Q: The target is the lactose/cellobiose-specific IIB subunit of a phosphotransferase system from Anaerofustis: MKIITVCGMGMGTSLILKMTIESVLKKEGLSAEVVHSDLGSAKAQNADLFAISVDMVNAFGESGKNYVAVQSVFDENGVRETVLPVVKKFLEENEK

The starting design is a 94-residue minibinder: SGALRRAERERARLTVAKLRRLLREVRRLVRRYMRFKRRYGGNPPPQAYRNHLDLLDDFIQRVREEKRQFNARTKRAANRFIREVRALKRRVLN

A model of the two together, with the target as the first chain:
């Protein structure tokens, strides 16, 4: 499974969301490729899931890409509640 | 309630840990950039220089934005992060 993170126009804060998702997956014993990106690069790429900050919804939402939006990139519990169900569903349907 | 206070303390603990991990990653990025800069005799392509400064500013700005929601303990960790990244930025500017 490949997850691309996008926060703001640059790559810096998308790294924060990548780190938070990696921490959640590790604690759950799950594995996925998590790659951080800027907005422009992310729109040109394919992934199984795009994880974005809520401030990116307007810029990203019309892309037709499969995404979830998180309120805070630092809030591990919030990211867990938002991202983990989608990852688990994907892994159950496509990977064992 | 006691459950609410425990949840708030746990959230703060996780956030402080993440700020510490993030600072380690920012230091790695600066070291990588400084090695890249040396390969160009201290005069890297201007876009690479600007991109690295923008990256550091992006970290500072996002932590400042998130800090508004932090408790006092976590705000102190955020302020330390910002101070440390600003120090790294000064090294890049020189």
């Amino acid at each position: 499974m490949k997850i691309i993170t996008v926060c703001g126009m640059g790559m810096g804060t998308s790294l924060i969301l990548k780190m938070t998702i990696e921490s959640v997956l590790k604690k759950e014993g799950l594995s996925a490729e998590v790659v951080h990106s800027d907005l422009g690069s992310a729109k040109a790429q394919n992934a199984d899931l795009f994880a974005i900050s809520v401030d990116m919804v307007n810029a990203f939402g019309e892309s037709g890409k499969n995404y979830v939006a998180v309120q805070s990139v630092f809030d591990e519990n919030g990211v867990r509640e938002t991202v983990l169900p989608v990852v688990k569903k994907f892994l159950e349907e496509n990977e064992k | 309630s006691g459950a609410l206070r425990r949840a708030e303390r746990e959230r703060a603990r996780l956030t402080v840990a993440k700020l510490r991990r993030l600072l380690r990653e920012v230091r790695r990025l600066v070291r990588r950039y400084m090695r890249f800069k040396r390969r160009y005799g201290g005069n890297p392509p201007p876009q690479a220089y600007r991109n690295h400064l923008d990256l550091l500013d992006d970290f500072i700005q996002r932590v400042r934005e998130e800090k508004r929601q932090f408790n006092a303990r976590t705000k102190r960790a955020a302020n330390r992060f910002i101070r440390e990244v600003r120090a790294l930025k000064r090294r890049v500017l020189n």

Where do they meet?

A: Two binder helices lie across the target's M9–M11 loop, the helix carrying G12, T13, L15, I16 and M19, and the S72–D75 loop. All structures and effects described here come from computation, not experiment.

Q: In the binder's first helix, R21 rests on target M19. In its second, E66 hydrogen-bonds to target S72 and touches F74. Does R21M/E66S compromise recognition of the target?

A: Yes, predicted recognition is compromised. No reliable bound arrangement emerges. Serine may be too short to reach target S72, though both substitutions could contribute.

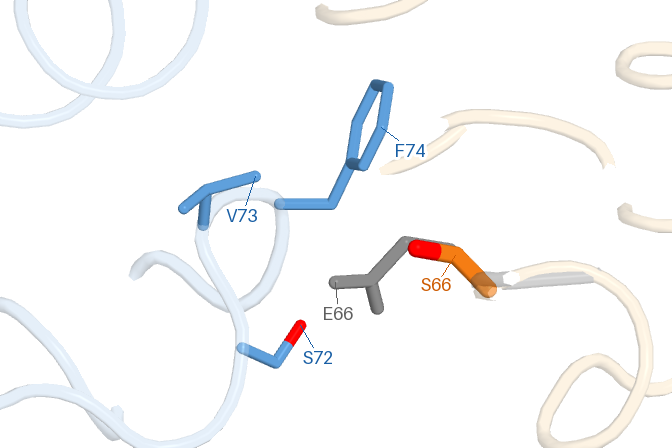
E66S overlaid on the earlier pose, with the old side chain gray, the new one orange, and target S72, V73 and F74 blue. Each close-up shows one of several predicted models, with close polar atoms joined by dashes; only those that persist from model to model count as bonds in the text.

Q: Binder L22 sits against target I16, M19 and F74. Good or bad for binding: L22I/E66S, which also replaces the partner of target S72?

A: Bad, by prediction. The binder's placement becomes uncertain, and the recurring loss of its glutamate is a plausible cause.

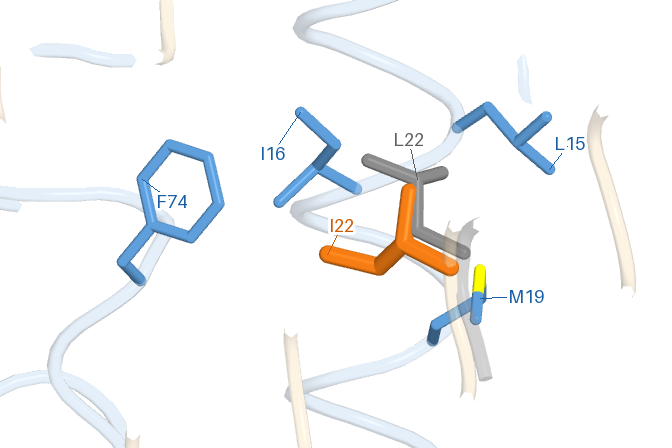
L22I beside target L15, I16, M19 and F74.

Q: R11M/E66T replaces the binder's salt bridge partner for target D75 and its hydrogen bond partner for S72. Is this variant a stronger binder than the running best, or a weaker one?

A: A weaker one is predicted, with no dependable docking. Methionine cannot form a salt bridge and threonine lacks glutamate's reach, so two polar links to the same target loop may be lost.

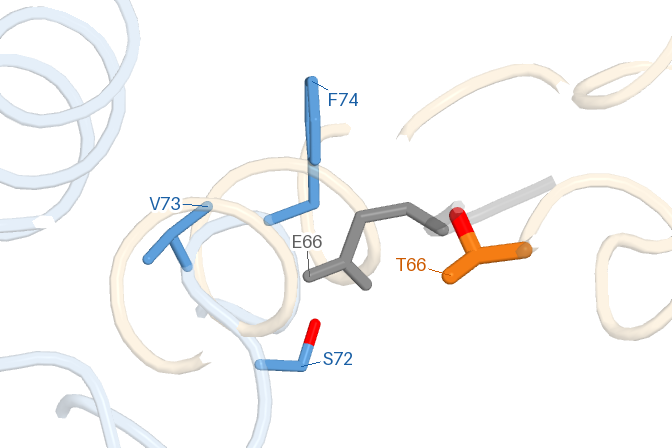
E66T overlaid on the earlier pose near target S72, V73 and F74.

Q: R21F/E66S puts an aromatic ring where arginine meets target M19, again shortening the partner of target S72. Better binder, worse binder, or equivalent?

A: Worse, as modelled, and its contacts cannot be trusted. Every variant so far lacks binder E66, which suggests that residue matters, although none changes it alone.

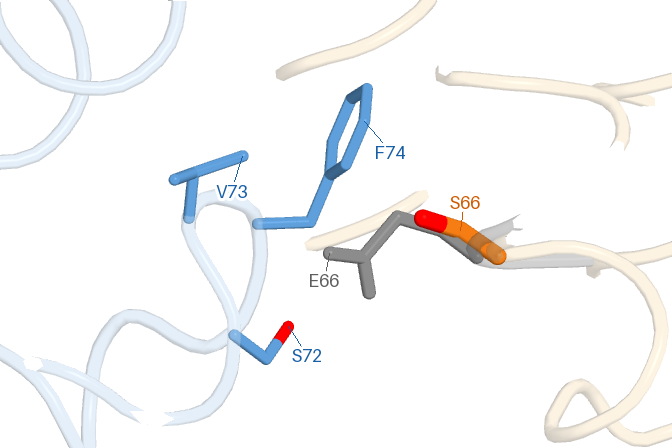
E66S placed on the earlier pose beside target S72, V73 and F74.

Q: Binder K18 touches target F74 and forms a salt bridge with E76, while binder Y49 has no steady contact. Does K18L/Y49L compromise recognition?

A: Yes, computed recognition suffers, and no clear binding mode remains. The cause could be the lost charge pair or an effect of Y49L on the binder's own fold.

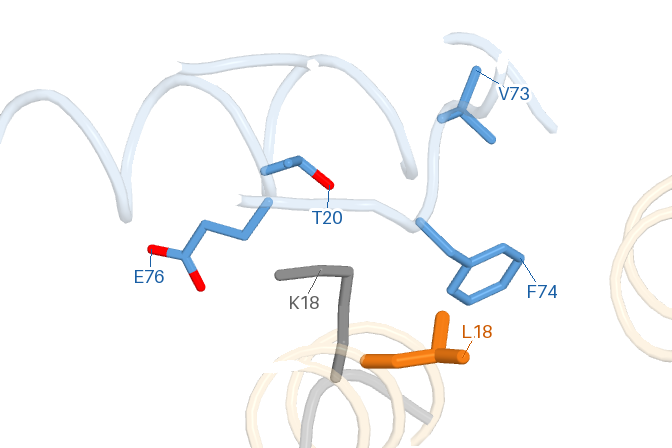
K18L overlaid on the earlier pose near target T20, V73, F74 and E76.

Q: Binder R21 and L22 both touch target M19, and the leucine also meets target I16 and F74. Good or bad for binding: R21I/L22I?

A: Neither, in the predictions, so the start remains the running best. Both isoleucines touch target M19, and binder I22 keeps target I16 but loses F74. Binder E66 gains a hydrogen bond to the backbone of target V73. Since L22I is tolerated here, E66S looks the likelier culprit in their earlier pairing.

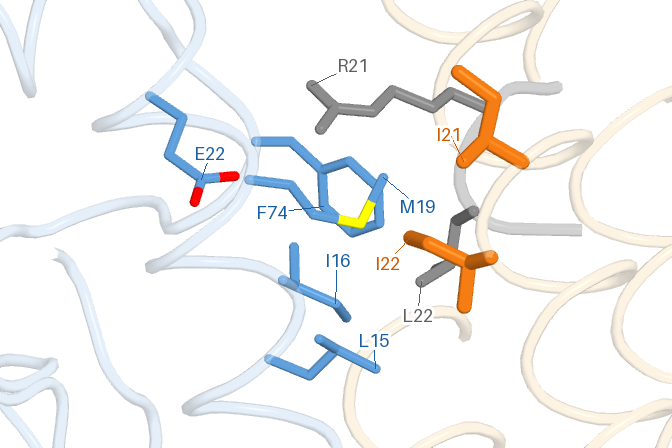
R21I/L22I beside target L15, I16, M19, E22 and F74.

Q: Binder L19 leans on target F74, and binder D58 hydrogen-bonds to the backbone of target G12 and T13. Which better describes L19P/D58P: stronger than the running best, or weaker?

A: Weaker, by prediction, without a credible complex. Proline lacks the backbone NH that a helix relies on, so both helices may distort, and the aspartate's hydrogen-bonding group is gone too.

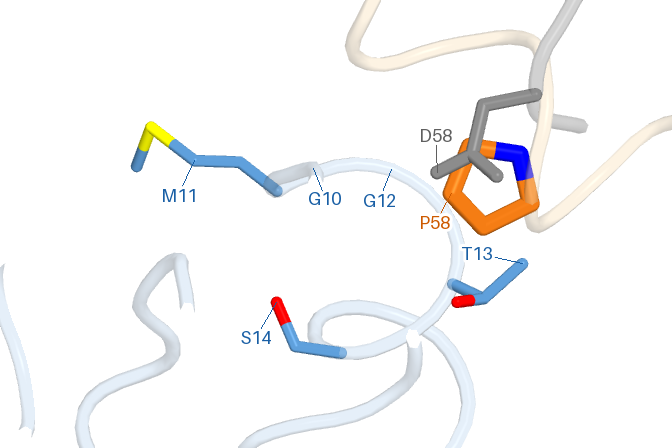
D58P overlaid on the earlier pose beside target G10 through S14.

Q: L19A/D58G puts small residues at those same contacts with target F74, G12 and T13. Better binder, worse binder, or equivalent?

A: A worse binder is expected, again with no settled placement, so proline's distortion is probably not the whole story. Aspartate suits the exposed backbone NH groups at the start of a target helix, and glycine has no side chain to offer them. Alanine may also cover target F74 poorly.

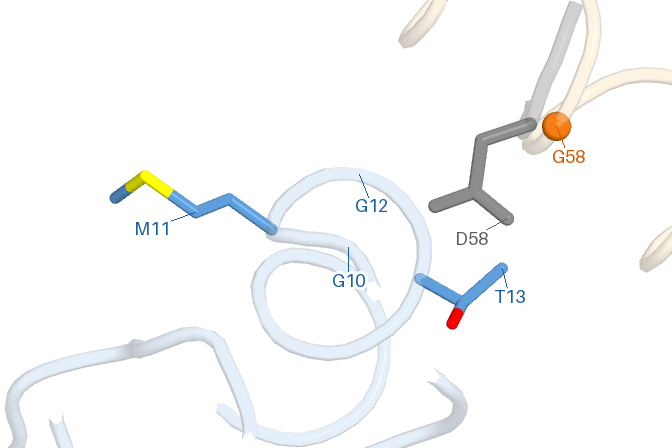
D58G overlaid on the earlier pose beside target G10 through T13.

Q: Binder R62 forms a salt bridge with target D55 and lies against T13, I16 and V73. Does R62E/E66K, reversing its charge and that of target S72's partner, compromise recognition?

A: Yes, predicted recognition is compromised, and the bound geometry is unresolved. Glutamate would probably repel target D55, while lysine cannot accept a hydrogen bond from target S72.

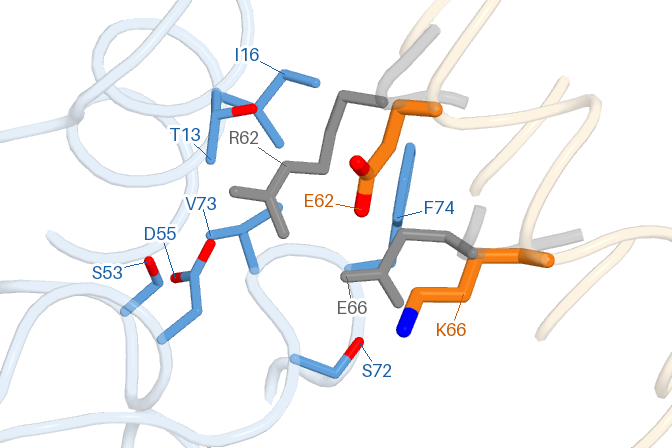
R62E/E66K with target T13, I16, S53, D55 and S72 through F74.

Q: Binder E25 touches target M19, and binder F59 covers target G12, L15 and I16. Good or bad for binding: E25Y/F59L?

A: Good, by a large predicted margin, and this becomes the running best. Binder L59 keeps target G12 and I16, while binder Y25 and L22 now meet target L15. Binder D54 reaches target M9, and binder E66 bonds to the backbone of target V73. The smaller leucine may let the helices settle while tyrosine extends the hydrophobic cover, but their contributions cannot be separated.

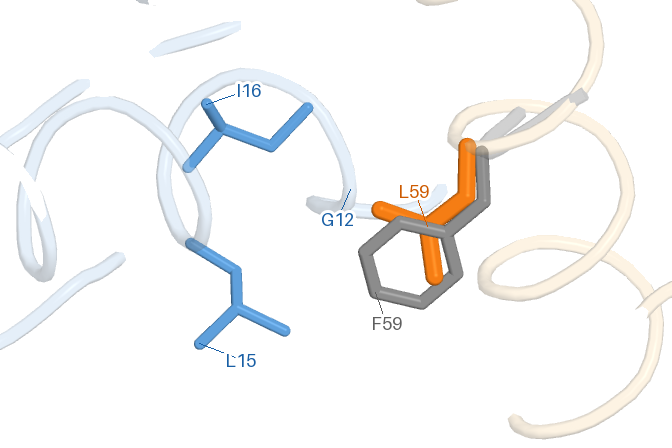
F59L beside target G12, L15 and I16.

Q: Binder L55 only grazes target G10, M11 and G12. Is the L55F variant stronger than the running best, or weaker?

A: Stronger, as computed, and L55F is carried forward. The ring lies against target M11, G12 and L15, apparently filling space that leucine leaves open. Glycine's lack of a side chain lets a flat ring approach the backbone closely.

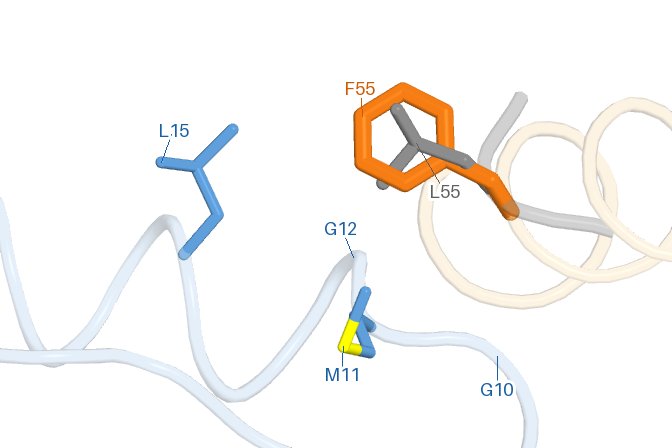
L55F beside target G10, M11, G12 and L15.

Q: Binder L14 brushes target K27 and E76, and binder R24 has no lasting contact. Evaluate L14R/R24P: better binder, worse binder, or equivalent?

A: Equivalent in the predictions, so neither substitution is kept. Binder R14 forms a salt bridge with target E76 but sits near the positive K27, which may cancel the benefit. Binder P24 also makes no steady contact.

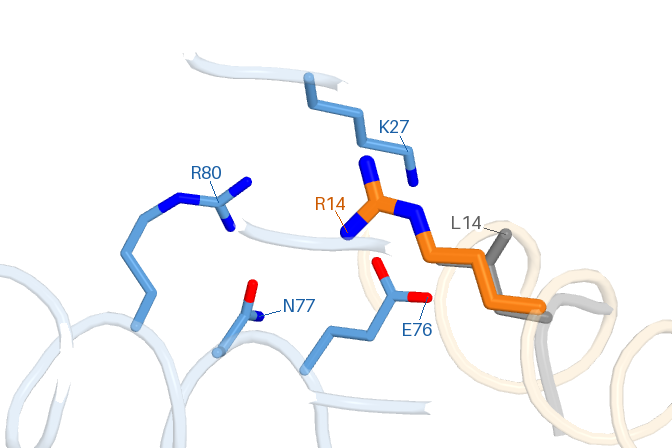
L14R among target K27, E76, N77 and R80.

Q: Binder R62 now hydrogen-bonds to target T13 and S53, touches V73 and pairs with D55. Does R62Q compromise recognition?

A: Yes, predicted recognition is severely compromised. Glutamine keeps the bond to target T13 and touches I16 and V73, but loses D55 and S53. Binder E66 also loses its bond to target V73, and a new salt bridge from binder R21 to target E22 does not compensate. Arginine's charge and reach both seem important.

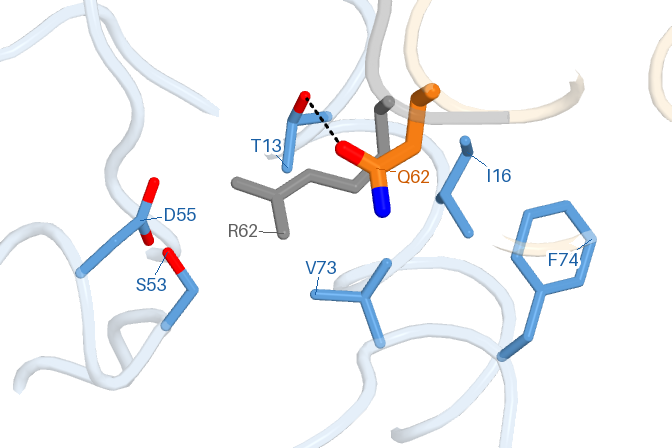
R62Q among target T13, I16, S53, D55, V73 and F74.

Q: Binder K18 now lies on target M19 and F74 while pairing with E76, and binder V63 touches target F74. Good or bad for binding: K18L/V63T?

A: Good, by prediction, and both join the running best. Binder L18 gives up the salt bridge but keeps both hydrophobic contacts, and binder T63 still meets target F74. Binder L14 settles against target E76, while binder R21 bonds to target E22 and the M19 backbone. Leucine may suit this oily patch better than lysine. That casts suspicion on Y49L in the earlier pairing, though neither variant isolates K18L.

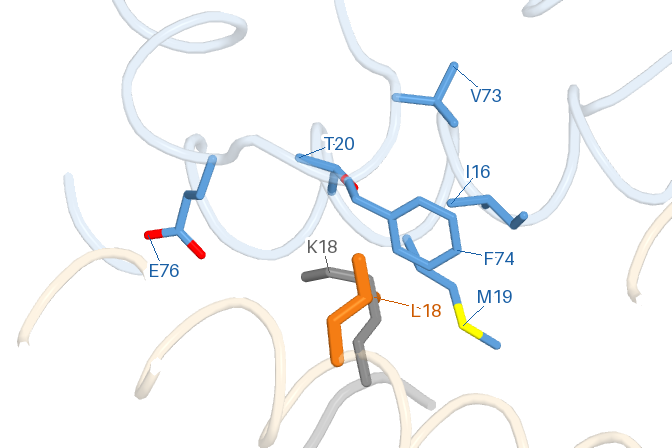
K18L among target I16, M19, T20, V73, F74 and E76.

Q: Binder F70, in a loop, also touches target F74. Which better describes F70M: a stronger binder or a weaker one?

A: Neither; it is expected to bind equivalently, and phenylalanine stays. Methionine makes the same contact, suggesting that an aromatic ring is optional here.

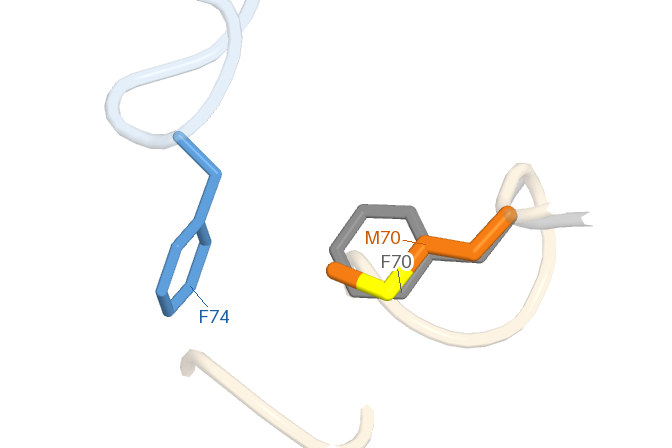
F70M beside target F74.

Q: Binder D58 hydrogen-bonds to target G12 and T13. Binder E66 does so to target S72 and V73, and touches F74. Evaluate D58N/E66V: better, worse, or equivalent?

A: A far worse binder is predicted, with no convincing bound position. Asparagine keeps aspartate's size but lacks the charge that suits the start of a helix, and valine's side chain cannot hydrogen-bond. Either loss could dominate.

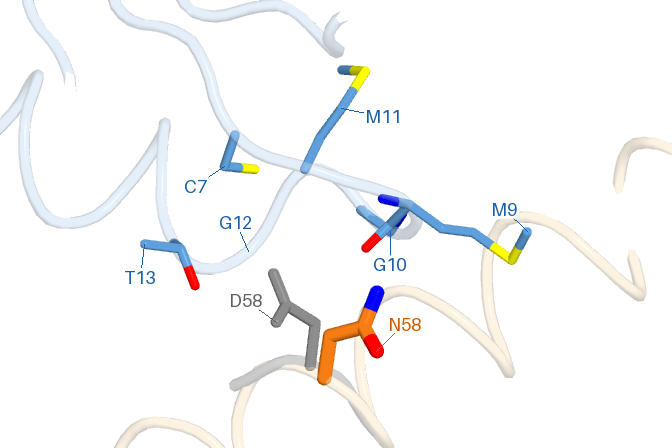
D58N overlaid on the earlier pose near target C7 and M9 through T13.

Q: Binder L14 rests on target E76, and binder L59 on target G12 and I16. Does L14P/L59F compromise recognition?

A: Yes, modelled recognition falls sharply. Both positions keep their contacts, and the phenylalanine adds target L15. However, binder R11, L22 and Y25 lose target D75, L15 and M19 respectively, while binder T15 gains a bond to the backbone of target F74. Proline may bend the first helix, or the larger ring may push it aside.

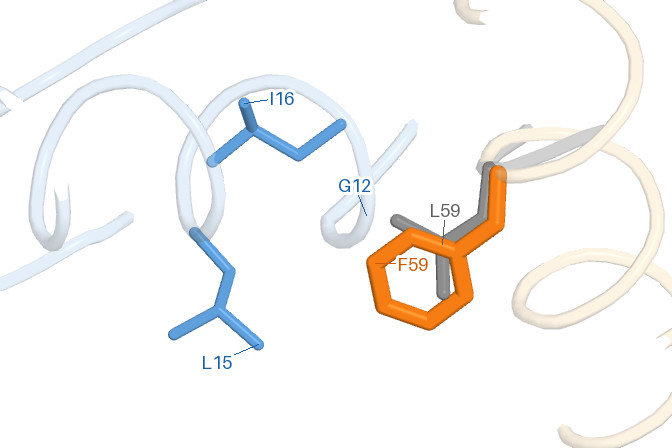
L59F beside target G12, L15 and I16.

Q: Which design is best overall?

A: The one carrying K18L/E25Y/L55F/F59L/V63T, predicted to bind far better than the start: SGALRRAERERARLTVALLRRLLRYVRRLVRRYMRFKRRYGGNPPPQAYRNHLDFLDDLIQRTREEKRQFNARTKRAANRFIREVRALKRRVLN

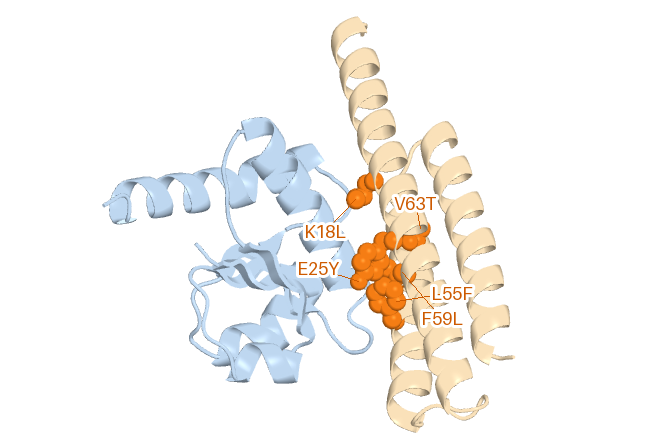
The final complex, with the target pale blue, the binder pale orange and the substituted side chains as orange spheres.

Q: What does this target want from a binder?

A: The predictions favor three charged anchors on the binder's second helix: aspartate at 58 for the backbone of target G12 and T13, arginine at 62 for target D55, and glutamate at 66 for target S72 and V73. Only the arginine's importance is shown by a single substitution.

Around these, they favor hydrophobic cover: an aromatic ring at binder 55 over target G10–G12 and L15, tyrosine at 25 together with leucine at 59, and aliphatic residues at 18 and 22, collectively covering target L15, I16 and M19. Binder L18, L19, T63 and F70 surround target F74, with methionine an equal option at 70.

They disfavor shortening, neutralizing or reversing the anchors, and an added salt bridge beside a like charge brings no evident gain. Proline is best avoided at helical positions that touch the target, although it is tolerated at binder 24, which makes no steady contact.